Nanobody variants against a YdhG-like protein

The target was a YdhG-like domain-containing protein from Paenibacillaceae.

Target sequence: MAEHNFNQDVTEYIQKIEQEWQVEVCELIRKVIHQSVPDVKEQIKMTTPNYTKNGKVVCTFFAAKTWVTLTIFNAGNLEIPESLHNVSDYPDRMQLKIKKGQALDEYALAKFMELAAKSI

Starting nanobody, numbered sequentially: QVQLVESGGGSVQAGGSLRLSCAASGYDFSFSTMGWFRQAPGKEREGVAALIILLGKTYYADSVKGRFTVSLDNAKNTVYLQMNSLKPEDTALYYCAAIQQFIYGVLEASSYEYWGQGTQVTVSA

In silico complex, binder last:
């Protein structure tokens, strides 16, 4: 079980999510982030979980009404795995919208996040 | 190449216990979901238990809750199924299965990509 820099405000954010499937997805995303970027800083910023390394944003996520959004920055020169289903219109980032019942390629996500954070 | 190798099957009298093992190799164990399934003669294959490895979250079919426990050994990339208070109706060929994804339907066989060869469990009245 990863216990690195878990921030209590992010824990409370996740605990207050009404839909259990979103709690589960957010907990999974949180653990993938900490395993992929071990030195990441975790905080709430603009009401949502926010992750930084060396003062630069690595990623953010939030639970919307019917999905969970994850945005990964610093992605401009990275090959985006097809299994992640990027929905961003901006070339410098990758964005996922995870819906109820949707599988998530944990391995591809972890490798992509590791690569995106490597240059920071 | 992905390999799942079950062991620990055998014969036991009702009320007894067995522990099944599933040793995994050829993929990233941490980023996977693993399941235990069983198939008795003349019946459909059914989900018994499952584990989302990264979350440490376990799931059980109603028929085995309180009797079966899933656990893991990360150092050995191995998942266990401890089966207690065994009944004749638990007699089946038991399989482990895996997929390198977070999934829903963790007790549904169609959700899984990799399968072991199976190990027989026989429970005598």

All structures and binding outcomes here were computed predictions; none came from an experiment.

The first variant was Ser32→Ala + Lys57→Arg + Phe102→Tyr + Ile103→Arg. Binder Ser32 and Ile103 had grazed the target, Lys57 had paired with target Glu20 and Glu24, and Phe102 had packed against target Glu24, Val25, Leu28, Leu104 and Glu106. The variant scored above the start and became the best design so far. Tyr102 kept that packing and a backbone hydrogen bond to target Leu104, lost one to Glu106, and gained a hydrogen bond to Glu24. Arg103 bonded to the backbone of target Gly101, and Arg57 paired with Glu20 and Glu27. The added polar bonds may have helped, though no swap was isolated.

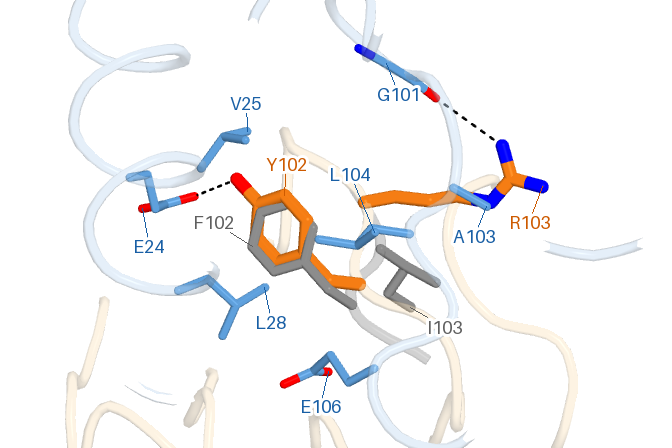
Phe102→Tyr and Ile103→Arg near target Glu24, Leu28 and Gly101, with old side chains gray, new ones orange and target residues blue. These views use one predicted model apiece and draw its polar contacts as dashes; the discussion ignores those that don't recur across predictions.

Next came Thr33→Ile + Gln100→His + Tyr102→Arg + Arg103→Thr. Binder Thr33 and Gln100 had contributed little or no contact, unlike the newly bonded Tyr102 and Arg103. This variant scored far below the best design so far, with no reliable pose. Arginine probably could not replace an aromatic ring against target Val25, Leu28 and Leu104.

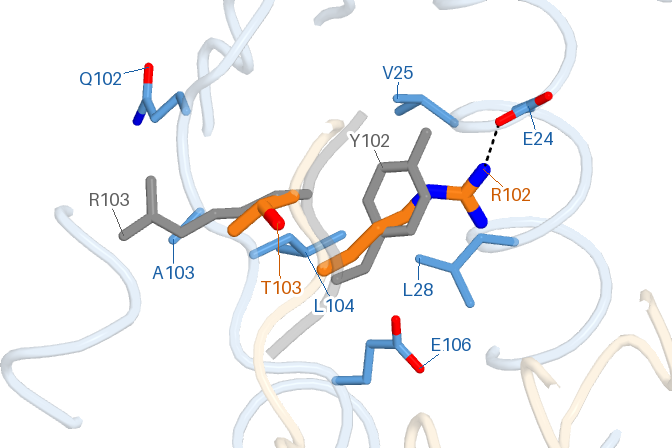
Tyr102→Arg and Arg103→Thr near target Glu24, Leu28 and Ala103.

Phe31→Leu + Ile52→Phe + Leu55→Ile + Tyr59→Phe altered binder residues that had touched target Glu106, Tyr107 and Ala110 (Phe31), Glu24 (Ile52 and Tyr59), and Glu27 and Leu28 (Leu55). It was far inferior by the score and could not be placed confidently. Removing the hydroxyl that bonded to Glu24 may have compounded the changes in shape.

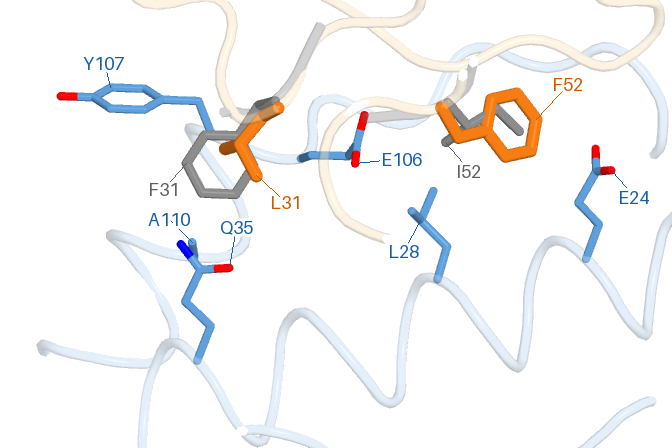
Phe31→Leu and Ile52→Phe, overlaid on the earlier pose, near target Glu24 and Tyr107.

In Asp28→Arg + Leu54→Val + Gln101→His + Tyr102→His, binder Tyr102 was replaced along with Asp28, which had brushed target Tyr107, Leu54, which had covered Leu28, Lys31 and Val32, and Gln101, which had met Ala103 and Asp105. The score fell far below the best design so far, and the pose was uncertain. Smaller side chains at 54 and 102 plausibly left target Leu28 poorly covered.

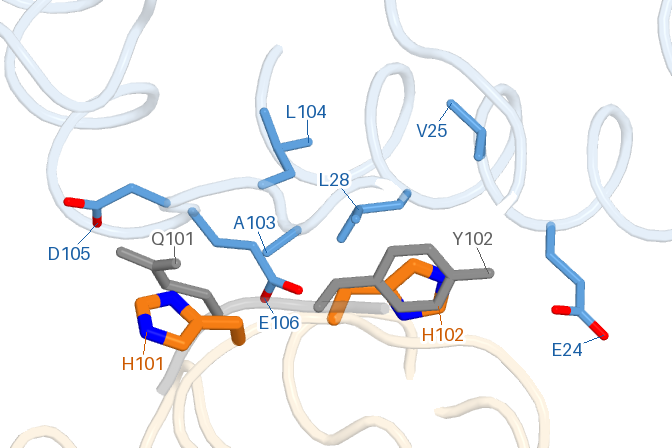
Tyr102→His and Gln101→His near target Leu28, Leu104 and Asp105.

The single swap Gln100→Lys changed a binder residue that had only skimmed target Glu106. It scored above the best design so far and was kept. The lysine made no stable contact, so direct bonding did not explain the gain, although positive charge might suit this acidic surface.

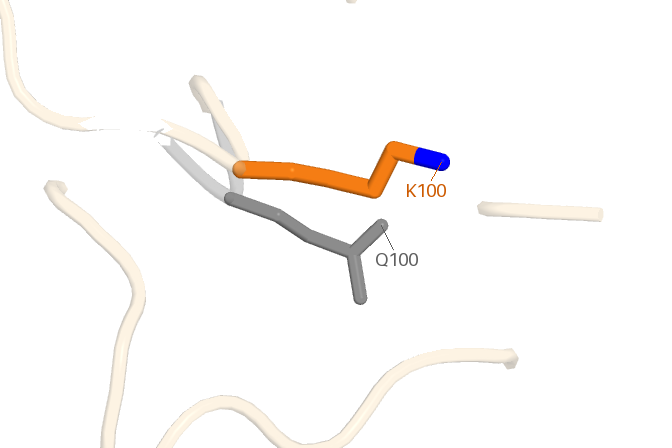
Gln100→Lys, with no target residue close enough to draw.

Asp28→Thr + Ser30→Gly changed the binder's CDR1, where Asp28 had lightly touched target Tyr107 and Ser30 had made no lasting contact. The pair was superior by the score and was carried forward. Neither new residue engaged the target, but binder Phe29 now lay against Tyr107 while Phe31 lost its contacts. Glycine's flexibility may have let the loop settle differently.

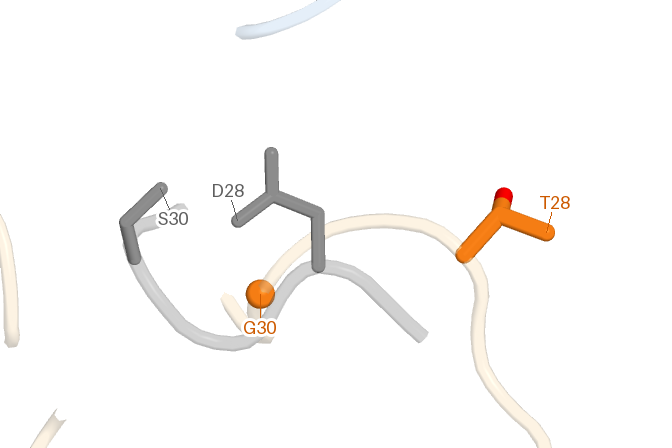
Asp28→Thr and Ser30→Gly, with the old binder overlaid on the new pose and no target residue in range.

Thr33→Leu + Ser111→Asn replaced two binder residues without steady target contacts. This variant scored above its parent and became the best design so far. Both positions stayed out of contact, while binder Tyr102 regained packing on target Leu104, suggesting an indirect effect.

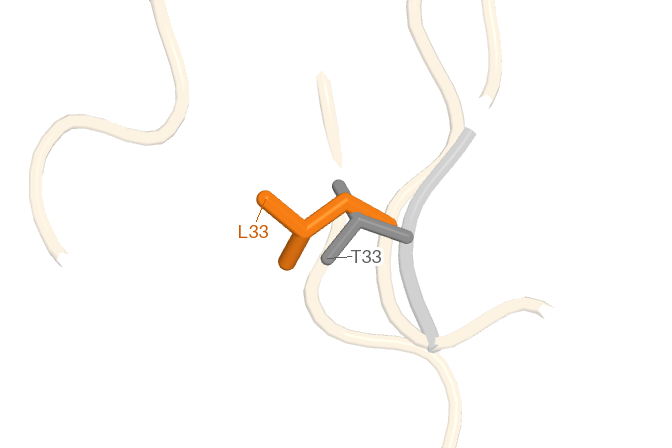
Thr33→Leu, with no target residue near enough to show.

The next variant was Ala32→Gly + Leu55→Phe + Tyr59→Ala + Tyr102→Lys. Binder Ala32 had grazed target Glu106, Leu55 had rested on Glu27 and Leu28, and both tyrosines had hydrogen-bonded to Glu24. It scored far below the best design so far, without a dependable pose. Losing both rings and their hydroxyls was a likely cause.

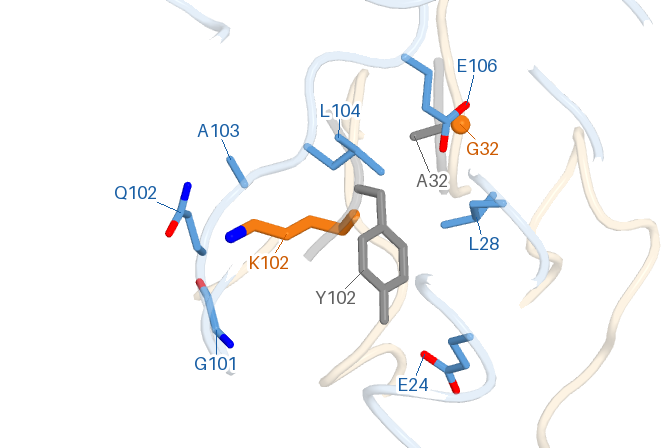
Tyr102→Lys and Ala32→Gly, overlaid on the earlier pose, near target Glu24, Leu28 and Glu106.

Ala32→Gly + Leu54→Asn + Leu55→Ile + Arg57→Ile mainly altered CDR2, whose leucines had covered target Glu27, Leu28 and Lys31 and whose Arg57 had paired with Glu27. By the score it was far inferior. The loop shifted: binder Asn54 bonded to target Glu106, Ile55 moved toward Val32 and Gln35, and Ile57 packed on Leu28 and Lys31. These contacts apparently did not offset the lost salt bridge and the lost hydrogen bonds from binder Tyr59 and Gln101.

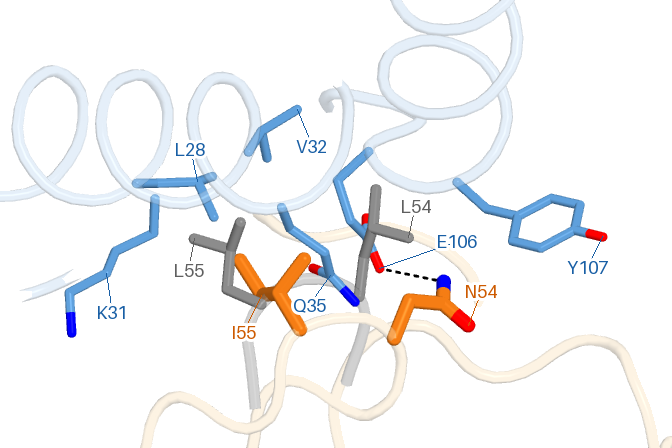
Leu55→Ile and Leu54→Asn near target Leu28, Val32 and Glu106, with the old binder overlaid on the new pose.

In Ile99→Thr + Gln101→Leu, binder Ile99 had lacked steady contact and Gln101 had hydrogen-bonded to target Asp105. The variant scored about level with the best design so far and was not kept. Leu101 packed on target Ala103 and Asp105, perhaps compensating for the missing bond, while binder Tyr102 lost contact with Val25.

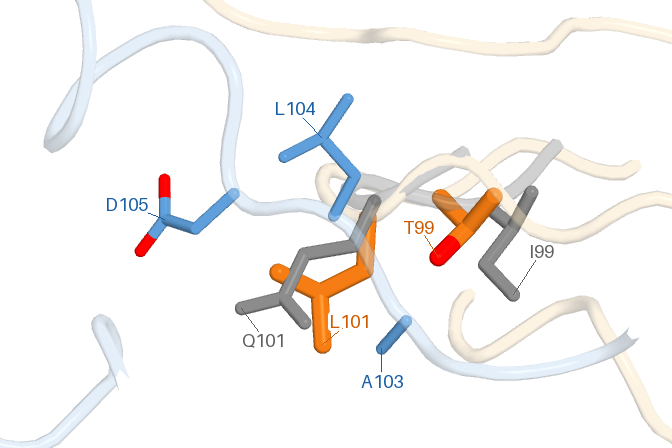
Gln101→Leu and Ile99→Thr near target Ala103 and Asp105.

Leu54→Tyr + Leu55→Thr + Tyr59→Val + Gln101→Leu changed both binder leucines over target Leu28, plus the residues bonded to Glu24 and Asp105. It scored far below the best design so far and yielded no trustworthy pose. Since Gln101→Leu had just been tolerated, the CDR2 swaps were the likelier cause.

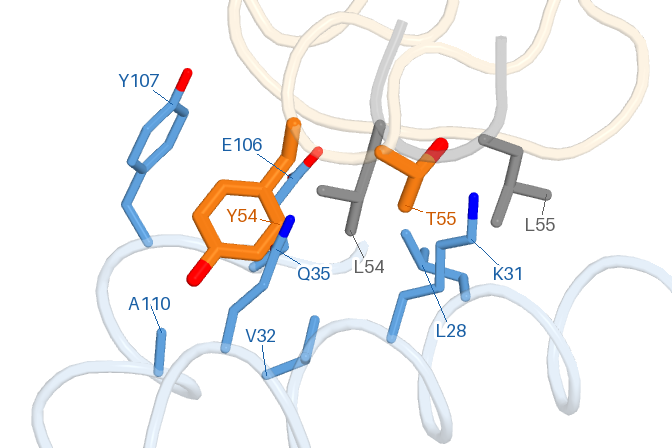
Leu54→Tyr and Leu55→Thr near target Leu28, Lys31 and Val32.

Ala32→Lys + Arg57→Met + Gln101→Tyr + Arg103→Tyr replaced a binder alanine beside target Glu106 and residues bonded to Glu27, Asp105 and Gly101. The result was far inferior by the score, and its placement was unresolved. Giving up both arginines may have weakened charge complementarity.

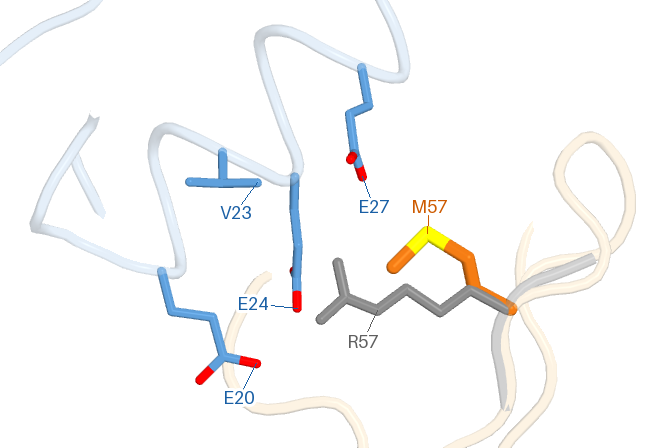
Arg57→Met, overlaid on the earlier pose, near target Glu20, Glu24 and Glu27.

Tyr102→Leu + Arg103→Phe changed the CDR3 pair that had bonded to target Glu24, Leu104 and Gly101. It scored far below the best design so far, with no credible pose. Neither new side chain could hydrogen-bond, but neither could the starting pair, so the missing ring at 102 was the stronger suspect.

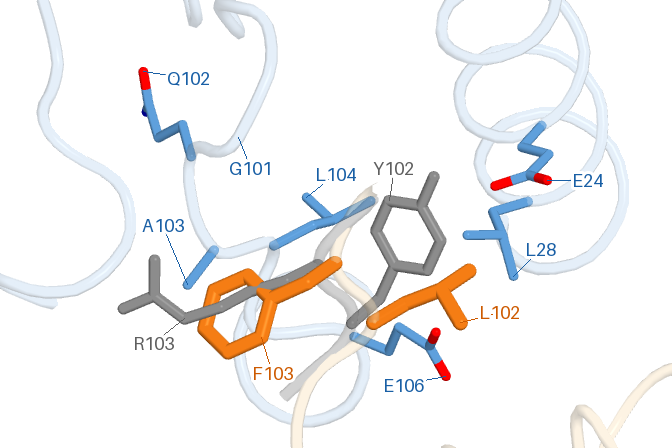
Tyr102→Leu and Arg103→Phe, overlaid on the earlier pose, near target Glu24, Gly101 and Leu104.

Leu55→Arg + Tyr102→Ile replaced two binder residues that had both packed on target Leu28. The variant was far inferior by the score and had no well-defined pose. Isoleucine probably filled the tyrosine's site poorly, and arginine may have been too polar beside Leu28.

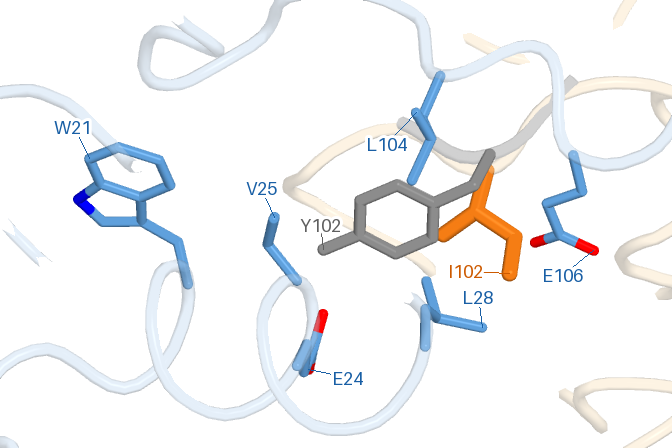
Tyr102→Ile, overlaid on the earlier pose, near target Val25, Leu28 and Leu104.

In Tyr59→Arg + Ile99→Thr + Gln101→Leu + Ala109→Pro, binder Tyr59 and Gln101 had bonded to target Glu24 and Asp105, while the other two had no regular contacts. This variant scored above the best design so far and replaced it. Arg59 formed salt bridges with target Glu20 and Glu24, Leu101 packed on Ala103 and Asp105, and binder Leu54 reached Glu106. Because the swaps at 99 and 101 had been neutral together, the salt bridges were a plausible source of the gain, though the non-contacting Pro109 may have contributed.

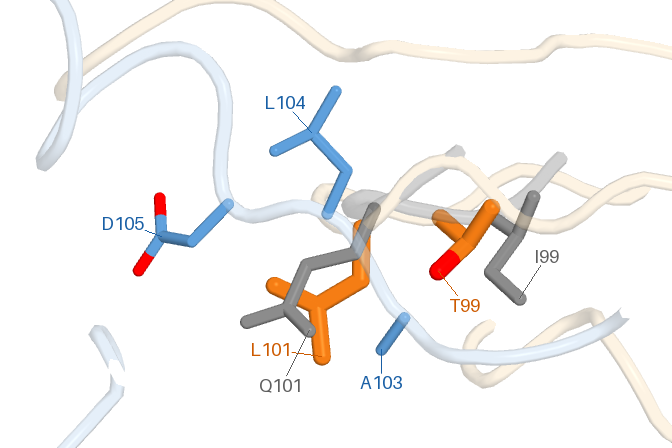
Gln101→Leu and Ile99→Thr near target Ala103, Leu104 and Asp105.

Phe29→Asn + Leu54→Ser + Tyr102→Trp + Arg103→His changed binder residues that had contacted target Tyr107 (Phe29), Leu28, Lys31 and Glu106 (Leu54), Glu24, Leu28 and Leu104 (Tyr102), and Gly101 and Ala103 (Arg103). It scored below the best design so far. Trp102 preserved the tyrosine's interactions and added Val25, but Asn29 left Tyr107, Ser54 traded packing for a hydrogen bond to Glu106, and His103 lost the Gly101 bond. Binder Arg59 also lost Glu20. These losses seemed likelier causes than the tryptophan.

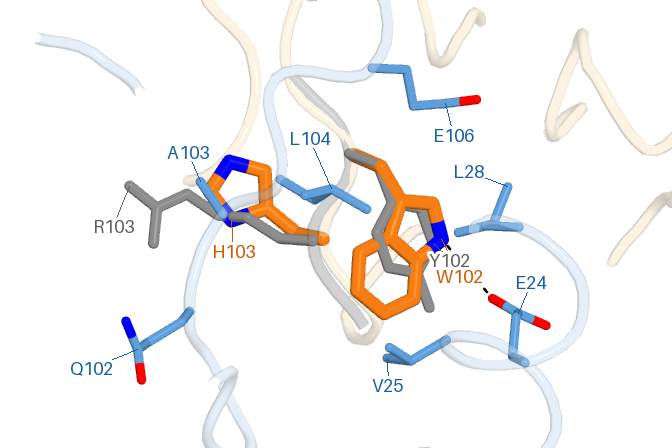
Tyr102→Trp and Arg103→His near target Glu24, Val25 and Ala103.

The overall best was the variant that introduced Arg59, which scored far above the start and had a confidently predicted interface.

Final sequence: QVQLVESGGGSVQAGGSLRLSCAASGYTFGFALMGWFRQAPGKEREGVAALIILLGRTRYADSVKGRFTVSLDNAKNTVYLQMNSLKPEDTALYYCAATKLYRYGVLEPSNYEYWGQGTQVTVSA

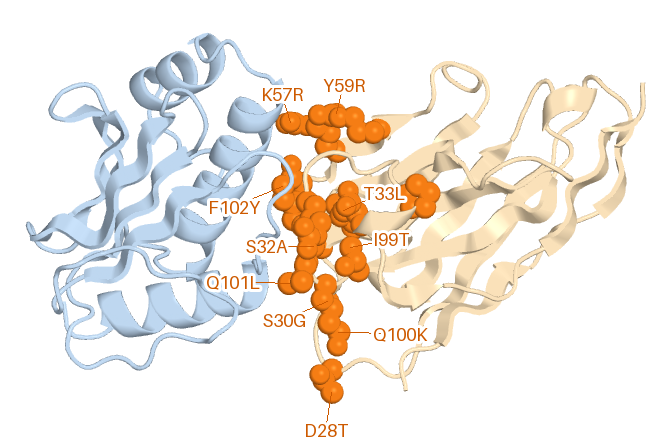
The final complex, with the target pale blue, the binder pale orange and side chains that differ from the start as orange spheres.

The predictions favored a large aromatic residue at binder position 102, packed against target Leu28 and Leu104, bonded to the Leu104 backbone and ideally hydrogen-bonded to Glu24. They favored leucines at 54 and 55 over target Leu28, and arginines at 57 and 59 facing Glu20, Glu24 and Glu27. Binder Arg103 bonded to target Gly101, Phe29 covered Tyr107, and Tyr104, never varied, lay against Glu20, Trp21, Glu24 and Lys100. Position 101 accepted glutamine or leucine. The predictions disfavored variants with histidine or non-aromatic residues at 102, replacements for either CDR2 leucine, or nonpolar residues at 57 or 59, although these swaps were always tested in combination.